Shaping a helical minibinder against an HxlR-type protein

The target is a bacterial protein with an HxlR-type helix-turn-helix domain. The site is a largely helical surface where aromatic and aliphatic side chains lie among charged ones, and the binder is a 76-residue helical miniprotein.

Target sequence: MEKMTTQADCSHVECLREPPPEIAATLAVLDGKWKMLILWQLFRRTCRFNEMRRAIPGVSQHMLTVQLRELESEGIISRTVFPEVPPRVEYALTEHGRSLGHVMRALYEWGETHLARAPLSHPAKADAVQAENRI

Starting binder: SDDPEDLEILMYLMLFYLARRLPQDDPEARAALRRAAEMIEEYKRARRAGASDEELDDLADEFQDFFFSVLARFER

Folding the sequences together gives this model.
């Protein structure tokens, strides 16, 4: 008999430790450098794979492939194959992906209001957070 | 209400990325973070002042170039 924990029950249907995919994608952008950098390129223009790879120093071909696949699977970007020889593949933001801007703006604006309401650290401390104070 | 505003938010995400990766006690790193923040404010002011798409794109290029120069300097 296994341990008494219910960890097996939380693995799929009731994933209480995992945010919904849409929120997970948003949070991953906040914490994932590769996805953030990919989005930066695509907010500016449609890109081919090698254009992005050249524009993102340090990213491996494998890592870029994985990150693009994840973004595509979440509906944030689209991948279009043009039947040239050799085939031309382009990546672009979907309308859903572009709407990420609204989400990020809302988070940023709420955070500004929140920080202005309450001292994050007691006034007796002059932390980096206090540098933006009073505003 | 279009791509320029969304790009502003991405600039902040890129700044936040730098802030988490750069050495917190390094004066050069702190100066780089301040400069990046200043560039974001320059972009925002230009957009609000009605700068052309070409002007905004130039500012975005400057930010991108600075961001990667900082990464290259501190990721060695």
């Amino acid at each position: 008999m296994e341990k008494m924990t219910t960890q097996a029950d939380c693995s799929h249907v009731e994933c209480l430790r995992e945010p919904p995919p849409e929120i997970a994608a948003t949070l991953a952008v906040l914490d994932g450098k590769w996805k953030m950098l990919i989005l930066w390129q695509l907010f500016r223009r449609t890109c081919r794979f090698n254009e992005m790879r050249r524009a993102i120093p340090g990213v491996s071909q494998h890592m870029l492939t994985v990150q693009l696949r994840e973004l595509e699977s979440e509906g944030i970007i689209s991948r279009t194959v043009f039947p040239e020889v050799p085939p031309r593949v382009e990546y672009a933001l979907t309308e859903h992906g572009r709407s990420l801007g609204h989400v990020m703006r809302a988070l940023y604006e709420w955070g500004e209001t929140h920080l202005a309401r309450a001292p994050l650290s007691h006034p007796a401390k002059a932390d980096a957070v206090q540098a933006e104070n009073r505003i | 209400s279009d791509d320029p505003e969304d790009l502003e938010i991405l600039m902040y995400l890129m700044l936040f990325y730098l802030a988490r990766r750069l050495p917190q006690d390094d004066p050069e790193a702190r100066a780089a973070l301040r400069r990046a923040a200043e560039m974001i404010e320059e972009y925002k002011r230009a957009r609000r002042a009605g700068a052309s798409d070409e002007e905004l794109d130039d500012l975005a290029d400057e930010f991108q170039d600075f961001f990667f120069s900082v990464l290259a300097r501190f990721e060695r």

All structures and binding effects here are computed, and none is measured. Each mutant is built on the parent, the best design so far. Replacements are always in the binder, and the residues they contact are the target's.

The first mutant is Leu7Met/Leu13Lys/Phe16Trp, all in the binder's first helix. Leu7 rests on target Trp40 and Arg44, Leu13 on Met104, and Phe16 has no steady partner. This is likely a far poorer binder than the parent, and no reliable complex emerges. Burying a lysine against methionine is a plausible cost, though the three changes cannot be separated.

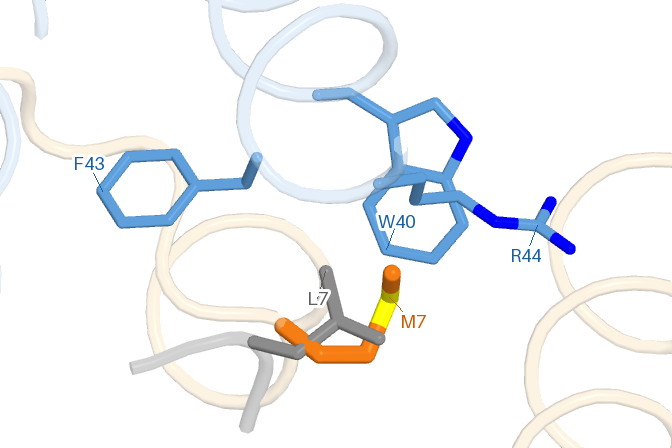
Leu7Met, laid onto the parent's pose, near target Trp40, Phe43 and Arg44, with the old side chain gray, the new orange and the target blue. Only one of the repeated predictions is pictured each time, with dashes for its possible hydrogen bonds; the discussion ignores those that don't recur across predictions.

In Leu13Arg/Tyr17Phe/Glu75Leu, Leu13 again starts on Met104. Tyr17 lies against target Met36 and hydrogen-bonds to Lys33, which also pairs with Glu75 in the binder's tail. Predicted affinity falls steeply, again without a dependable pose. A charge at 13 is the shared suspect, but both polar links to Lys33 are also removed.

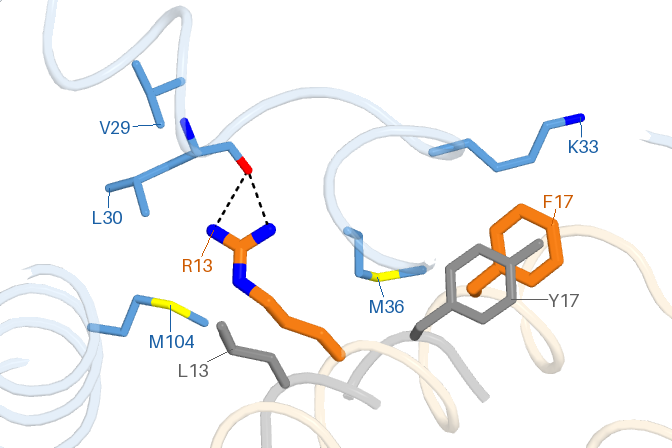
Leu13Arg and Tyr17Phe near target Leu30, Lys33, Met36 and Met104.

Glu5Gln/Glu75Met replaces two acids, which form salt bridges to target Arg105 and Lys33 respectively. The prediction places it level with the parent, which stays. Neither new residue holds a contact, so these bridges seem dispensable, perhaps because water competes well for peripheral charges.

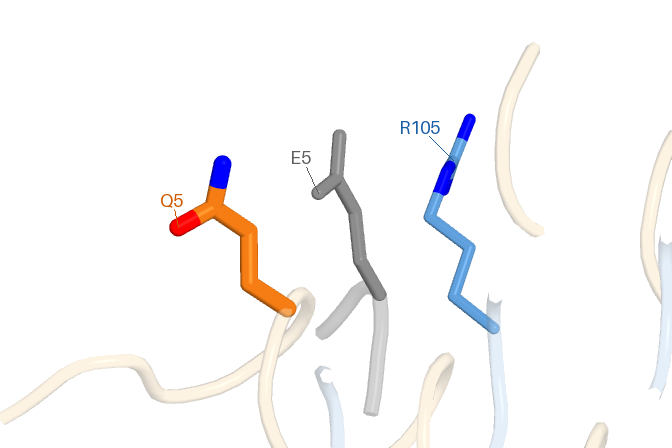
Glu5Gln beside target Arg105.

Glu5Arg alone reverses the charge facing Arg105. It is likely a better binder and becomes the parent. The arginine still lies against Arg105, despite their like charges, and reaches a salt bridge with target Glu109. Since glutamine brought no evident gain, the new pairing probably matters more than removing the acid.

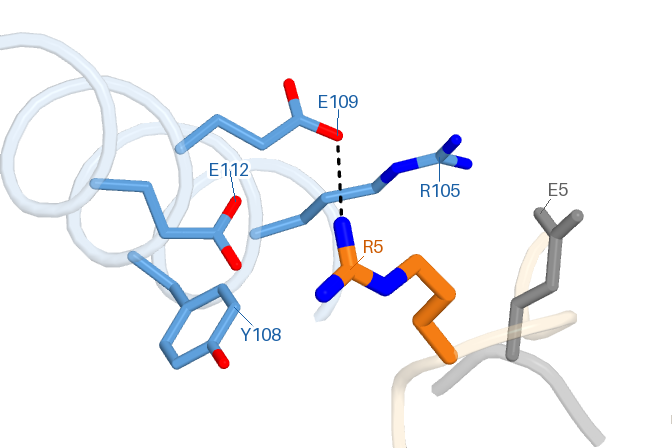
Glu5Arg among target Arg105, Tyr108, Glu109 and Glu112.

Asp6Leu/Ile9Met/Leu10Ile/Met11Arg alters the first helix where it meets the target. Asp6 touches Phe43 and Gly101; Ile9 touches Met104, Arg105 and Tyr108; Leu10 sits among Leu39, Trp40, Phe43 and Met104; and Met11 leans on Trp40. Predicted affinity drops sharply, and the binder finds no convincing position. Branching at 10 or charge at 11 may disrupt the fit around Trp40.

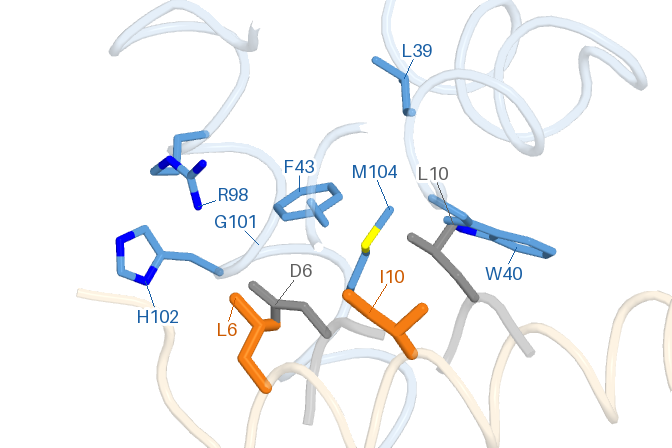
Leu10Ile and Asp6Leu near target Leu39, Trp40, Phe43, Gly101 and Met104.

Ile9Ala/Leu13Phe shrinks the residue over Met104, Arg105 and Tyr108 and enlarges the one a turn along, which now touches Met36. The prediction puts it above the parent, and both replacements are carried forward. Ala9 keeps Met104 and Arg105, Phe13 spans Leu30 and Met104, and binder Tyr12 gains a hydrogen bond to Tyr108. The ring probably fills the hydrophobic patch better, with alanine perhaps making room.

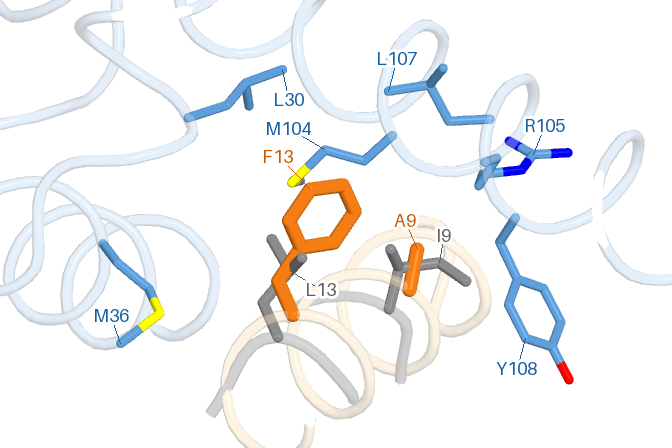
Ile9Ala and Leu13Phe against target Leu30, Met36, Met104, Arg105 and Tyr108.

Next comes Asp6Ile/Tyr17Phe. Asp6 touches Phe43 and Gly101 and pairs with Arg105, while Tyr17 lies on Lys33 and Met36. It is likely a poorer binder than the parent. Both new residues keep those neighbors, but the salt bridge goes, as does binder Tyr12's hydrogen bond. Either replacement could be responsible.

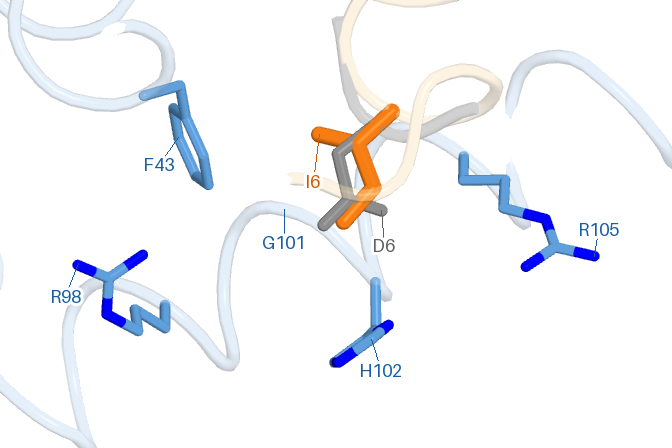
Asp6Ile among target Phe43, Gly101 and Arg105.

In Ser1Gln/Leu10Met/Phe68Met, the backbone of Ser1 hydrogen-bonds to Arg98, Leu10 contacts Leu39, Trp40 and Met104, and Phe68 in the third helix covers Leu37, Ile56 and Pro57. Predicted affinity falls. Gln1 only grazes Arg98, Met10 trades Leu39 for Met36, and Met68 loses Ile56. Flexible methionine may fit position 10 less snugly, though that change is not isolated.

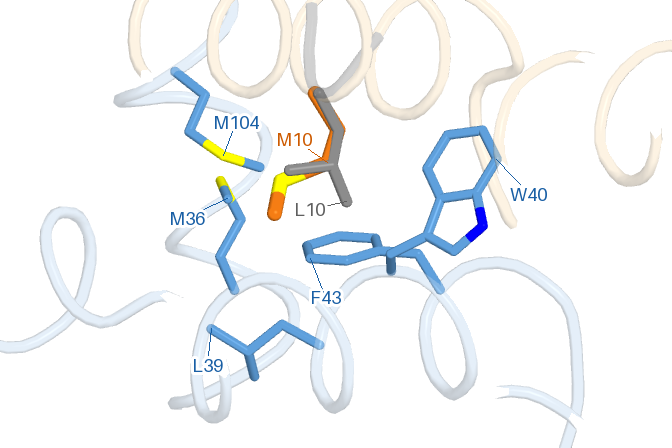
Leu10Met among target Met36, Leu39, Trp40 and Met104.

Glu8Gln neutralizes a first-helix residue with no steady target contact. It is computed to be level with the parent and is not kept. Gln8 just brushes Tyr108, so the charge here seems to matter little.

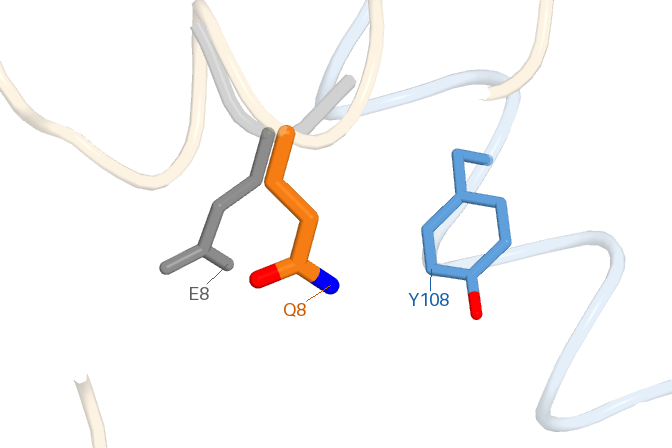
Glu8Gln beside target Tyr108.

Asp2Glu/Arg5Trp/Phe13Trp/Asp61Gln changes the acids paired with Arg98 and Arg44, the arginine beside Arg105 and the ring on Leu30 and Met104. This is likely a poorer binder. Glu2 keeps its bridge, Trp5 turns toward Phe43 and Gly101, and Gln61 retains only a hydrogen bond to Arg44. Trp13 adds Met36, Leu39 and a hydrogen bond to the Leu30 backbone, but binder Leu10 loses Leu39 and Met104, suggesting that the bigger ring crowds its neighbor.

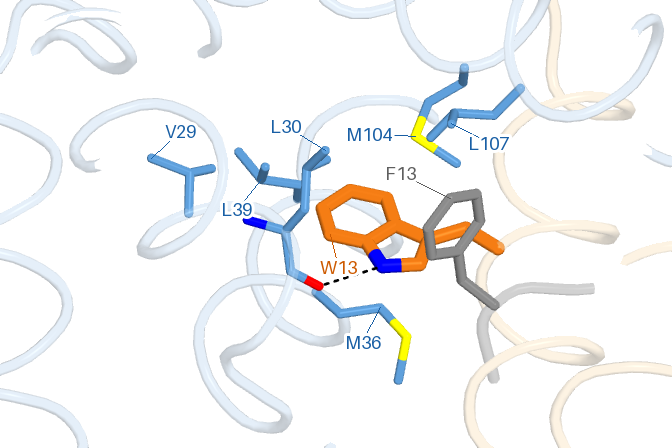
Phe13Trp among target Leu30, Met36, Leu39 and Met104.

Asp57Ser/Phe63Leu/Phe68Tyr lies entirely in the third helix. Asp57 pairs with Arg44 and Arg45, Phe63 rests on Trp40, and Phe68 covers Leu37, Ile56 and Pro57. Predicted affinity falls a long way. Leu63 and Tyr68 keep the same partners, while Ser57 hydrogen-bonds to Arg44 without either salt bridge. The lost charge may contribute, as may a smaller side chain against Trp40.

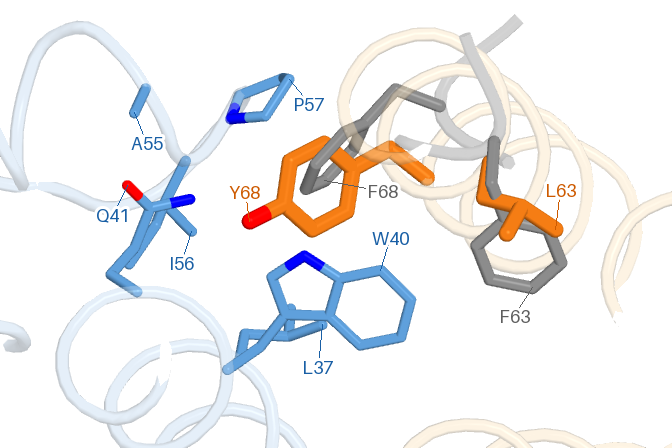
Phe68Tyr and Phe63Leu near target Leu37, Trp40, Ile56 and Pro57.

In Phe13Leu/Tyr17Trp/Ala60Ser/Phe63Asn, the outgoing Phe13 touches Leu30 and Met104, Tyr17 touches Lys33 and Met36, and Ala60 and Phe63 both meet Trp40. The prediction places it far below the parent. Leu13 exchanges Leu30 for Met36, Trp17 loses Met36, Ser60 moves to Arg44, and Asn63 scarcely reaches Trp40. Stripping nonpolar cover from that tryptophan is probably part of the cost.

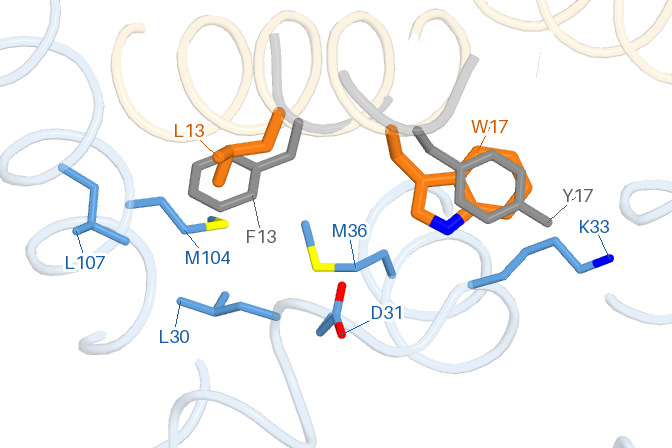
Phe13Leu and Tyr17Trp near target Leu30, Lys33, Met36 and Met104.

Ser1Gln/Met14Val/Asp57Tyr changes the residue bonded to Arg98, the methionine spanning Met36 and Trp40, and the acid on Arg44 and Arg45. It is likely a much poorer binder. The pose shifts, Gln1 lets go, Val14 reaches only Trp40, and Tyr57 merely skims the arginines. Valine is short and a poor helix former, and tyrosine cannot replace the acid's charge, so either may hurt.

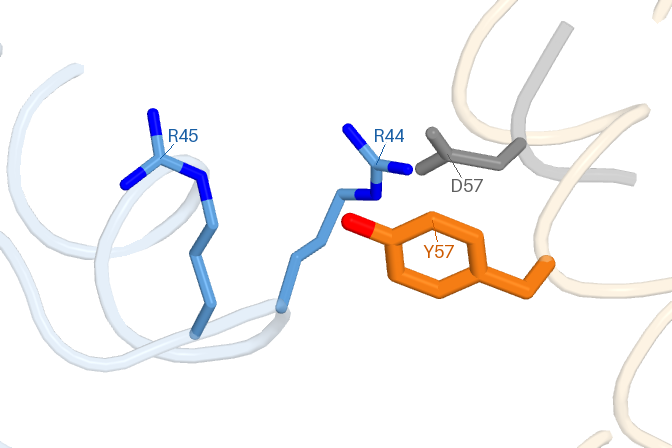
Asp57Tyr beside target Arg44 and Arg45.

In Tyr12Asp/Phe13Tyr/Asp61Ile, Tyr12 starts hydrogen-bonded to Tyr108, Phe13 on Leu30 and Met104, and Asp61 paired with Arg44. Predicted affinity drops heavily. Asp12 touches Tyr108 without the bond, Tyr13 swaps Met104 for Met36, and Ile61 hardly meets Arg44. A hydroxyl may be unwelcome in the hydrophobic patch, and the arginines again lose salt bridges.

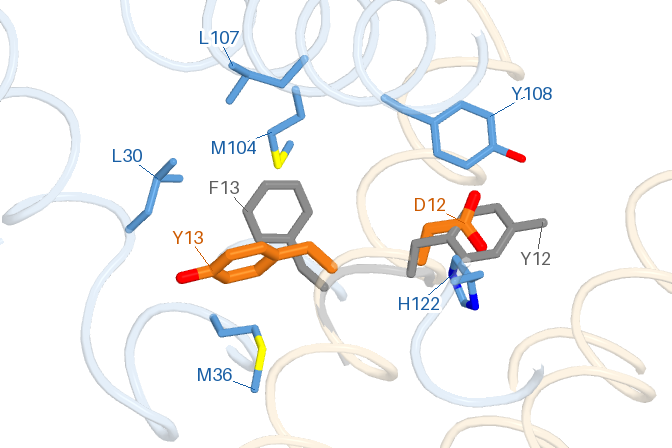
Phe13Tyr and Tyr12Asp near target Leu30, Met36, Met104 and Tyr108.

Leu10Arg/Tyr17Arg/Asp57Glu/Phe67Tyr replaces the leucine on Leu39, Trp40 and Met104, the tyrosine on Lys33 and Met36, the acid on Arg44 and Arg45, and the ring on Leu37. The prediction puts it far beneath the parent, with no trustworthy complex. Arg10 would bury a charge among hydrophobic residues, and Arg17 would face a lysine; both look costly.

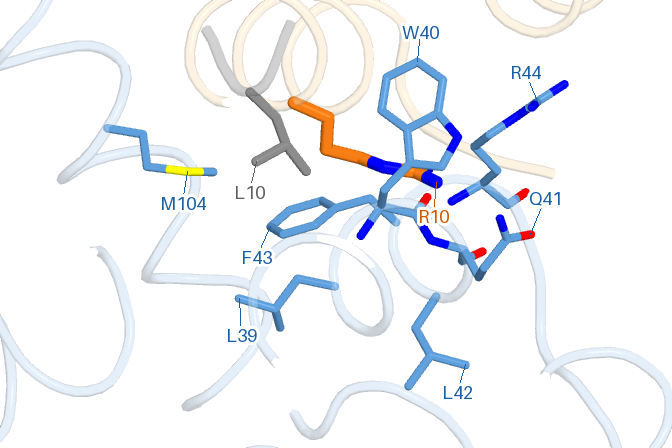
Leu10Arg, laid onto the parent's pose, near target Leu39, Trp40, Phe43 and Met104.

In Asp2Glu/Asp6Ile/Gln64Asn, Asp2 begins paired with Arg98, Asp6 against Phe43, Gly101 and Arg105, and Gln64 hydrogen-bonded to Trp40, Gln41 and Arg44. This is likely a better binder, and it becomes the parent. Glu2 keeps its bridge and adds Phe43, Ile6 adds His102, and Asn64 keeps all three bonds while settling against Arg44. Tighter cover of Phe43 may help. Yet Glu2 and Ile6 each appeared in a poorer mutant, so the gain may depend on the combination or on Asn64.

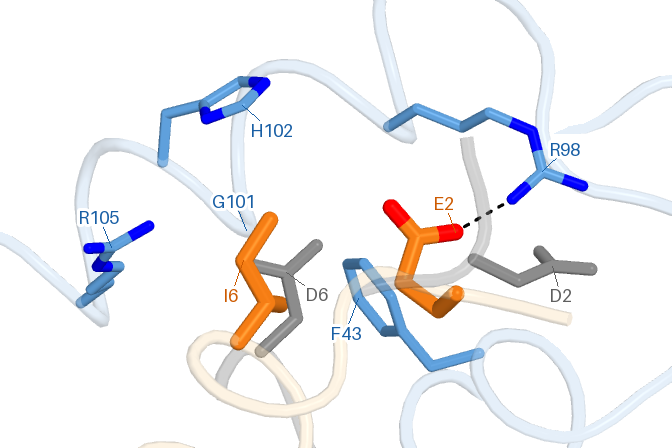
Asp6Ile and Asp2Glu near target Phe43, Arg98, Gly101, His102 and Arg105.

Phe13Leu/Phe67Val/Glu75Arg changes the ring now on Met104 and Leu107, the ring on Leu37, and a tail residue just brushing Pro57. Predicted affinity falls steeply. Leu13 exchanges Leu107 for Met36, Val67 loses contact, and Arg75 lies along Pro57 and Gly58. The smaller side chains probably leave hydrophobic surface unfilled.

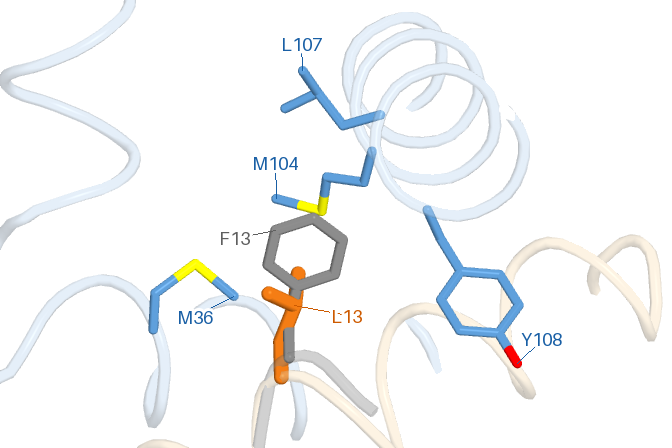
Phe13Leu among target Met36, Met104 and Leu107.

In Leu10Ala/Arg21Asn/Phe63His/Leu71Gln, Leu10 contacts Trp40, Phe43 and Met104, Arg21 grazes Lys33, Phe63 rests on Trp40, and Leu71 touches Leu37 and Pro57. The prediction ranks it far below the parent and yields no credible pose. Three hydrophobic contacts become smaller or more polar together, which likely undermines both binding helices.

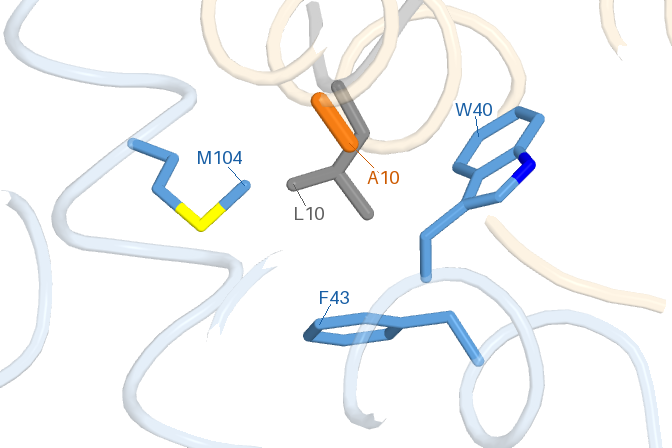
Leu10Ala near target Trp40, Phe43 and Met104.

In Tyr12Gly/Phe16His/Tyr43Phe/Phe68Met, Tyr12 lies on Tyr108, while binder Phe16 and Tyr43 have no steady target partner. Phe68 now touches Leu37, Trp40, Gln41, Ala55, Ile56 and Pro57. This is likely a better binder, and all four replacements are kept. Gly12 hardly reaches Tyr108, but binder Glu8 now hydrogen-bonds to it, perhaps using the vacated space. Residues 16 and 43 stay out of contact, and Met68 retains only Ile56 and Pro57. The contacts do not really explain the gain, and Met68 also appeared in a poorer mutant.

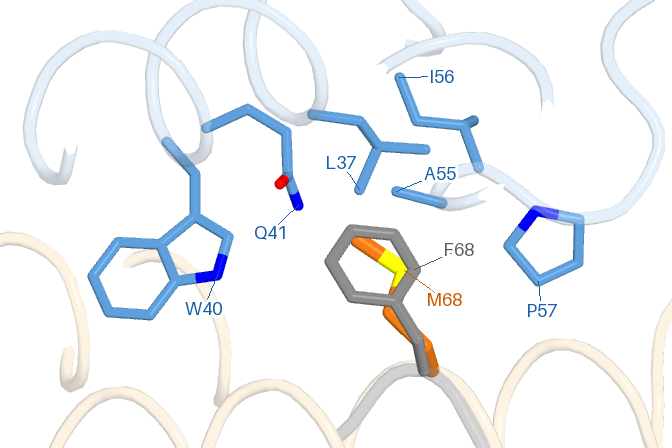
Phe68Met near target Leu37, Trp40, Ile56 and Pro57.

That mutant is the best overall, with a confidently modelled interface and far better predicted binding than the start. It carries Asp2Glu/Glu5Arg/Asp6Ile/Ile9Ala/Tyr12Gly/Leu13Phe/Phe16His/Tyr43Phe/Gln64Asn/Phe68Met.

Final binder: SEDPRILEALMGFMLHYLARRLPQDDPEARAALRRAAEMIEEFKRARRAGASDEELDDLADEFNDFFMSVLARFER

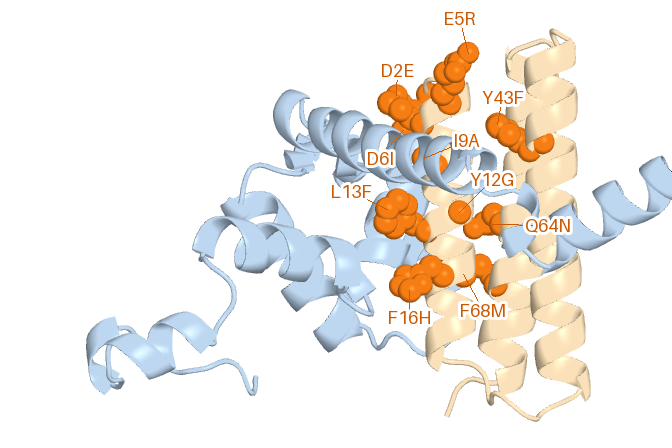
The final complex, with the target pale blue, the binder pale orange and side chains that differ from the start as orange spheres.

The predictions favor a hydrophobic center built around target Trp40 and Met104. On the binder, that means Leu10 between them, Phe13 on Met104 and Leu107, and Met11, Met14 and Phe63 around Trp40, with Asn64 supplying hydrogen bonds. Phe67, Met68 and Leu71 cover the target's Leu37, Ile56 and Pro57 patch, Tyr17 meets Lys33, and Ile6 suits Phe43 in the final context. Small residues are tolerated at 9 and 12. At the rim, the predictions favor arginine at 5 near target Glu109, an acid at 2 for Arg98, and acids at 57 and 61 near Arg44 and Arg45, although only 61 still forms those bridges in the final model.

They disfavor charge at 10 or 13, a change of size at 13, smaller or more polar residues at 63 and 67, and loss of the third-helix acids. Most of this rests on combined replacements, and only Glu5Arg has a predicted benefit shown by itself.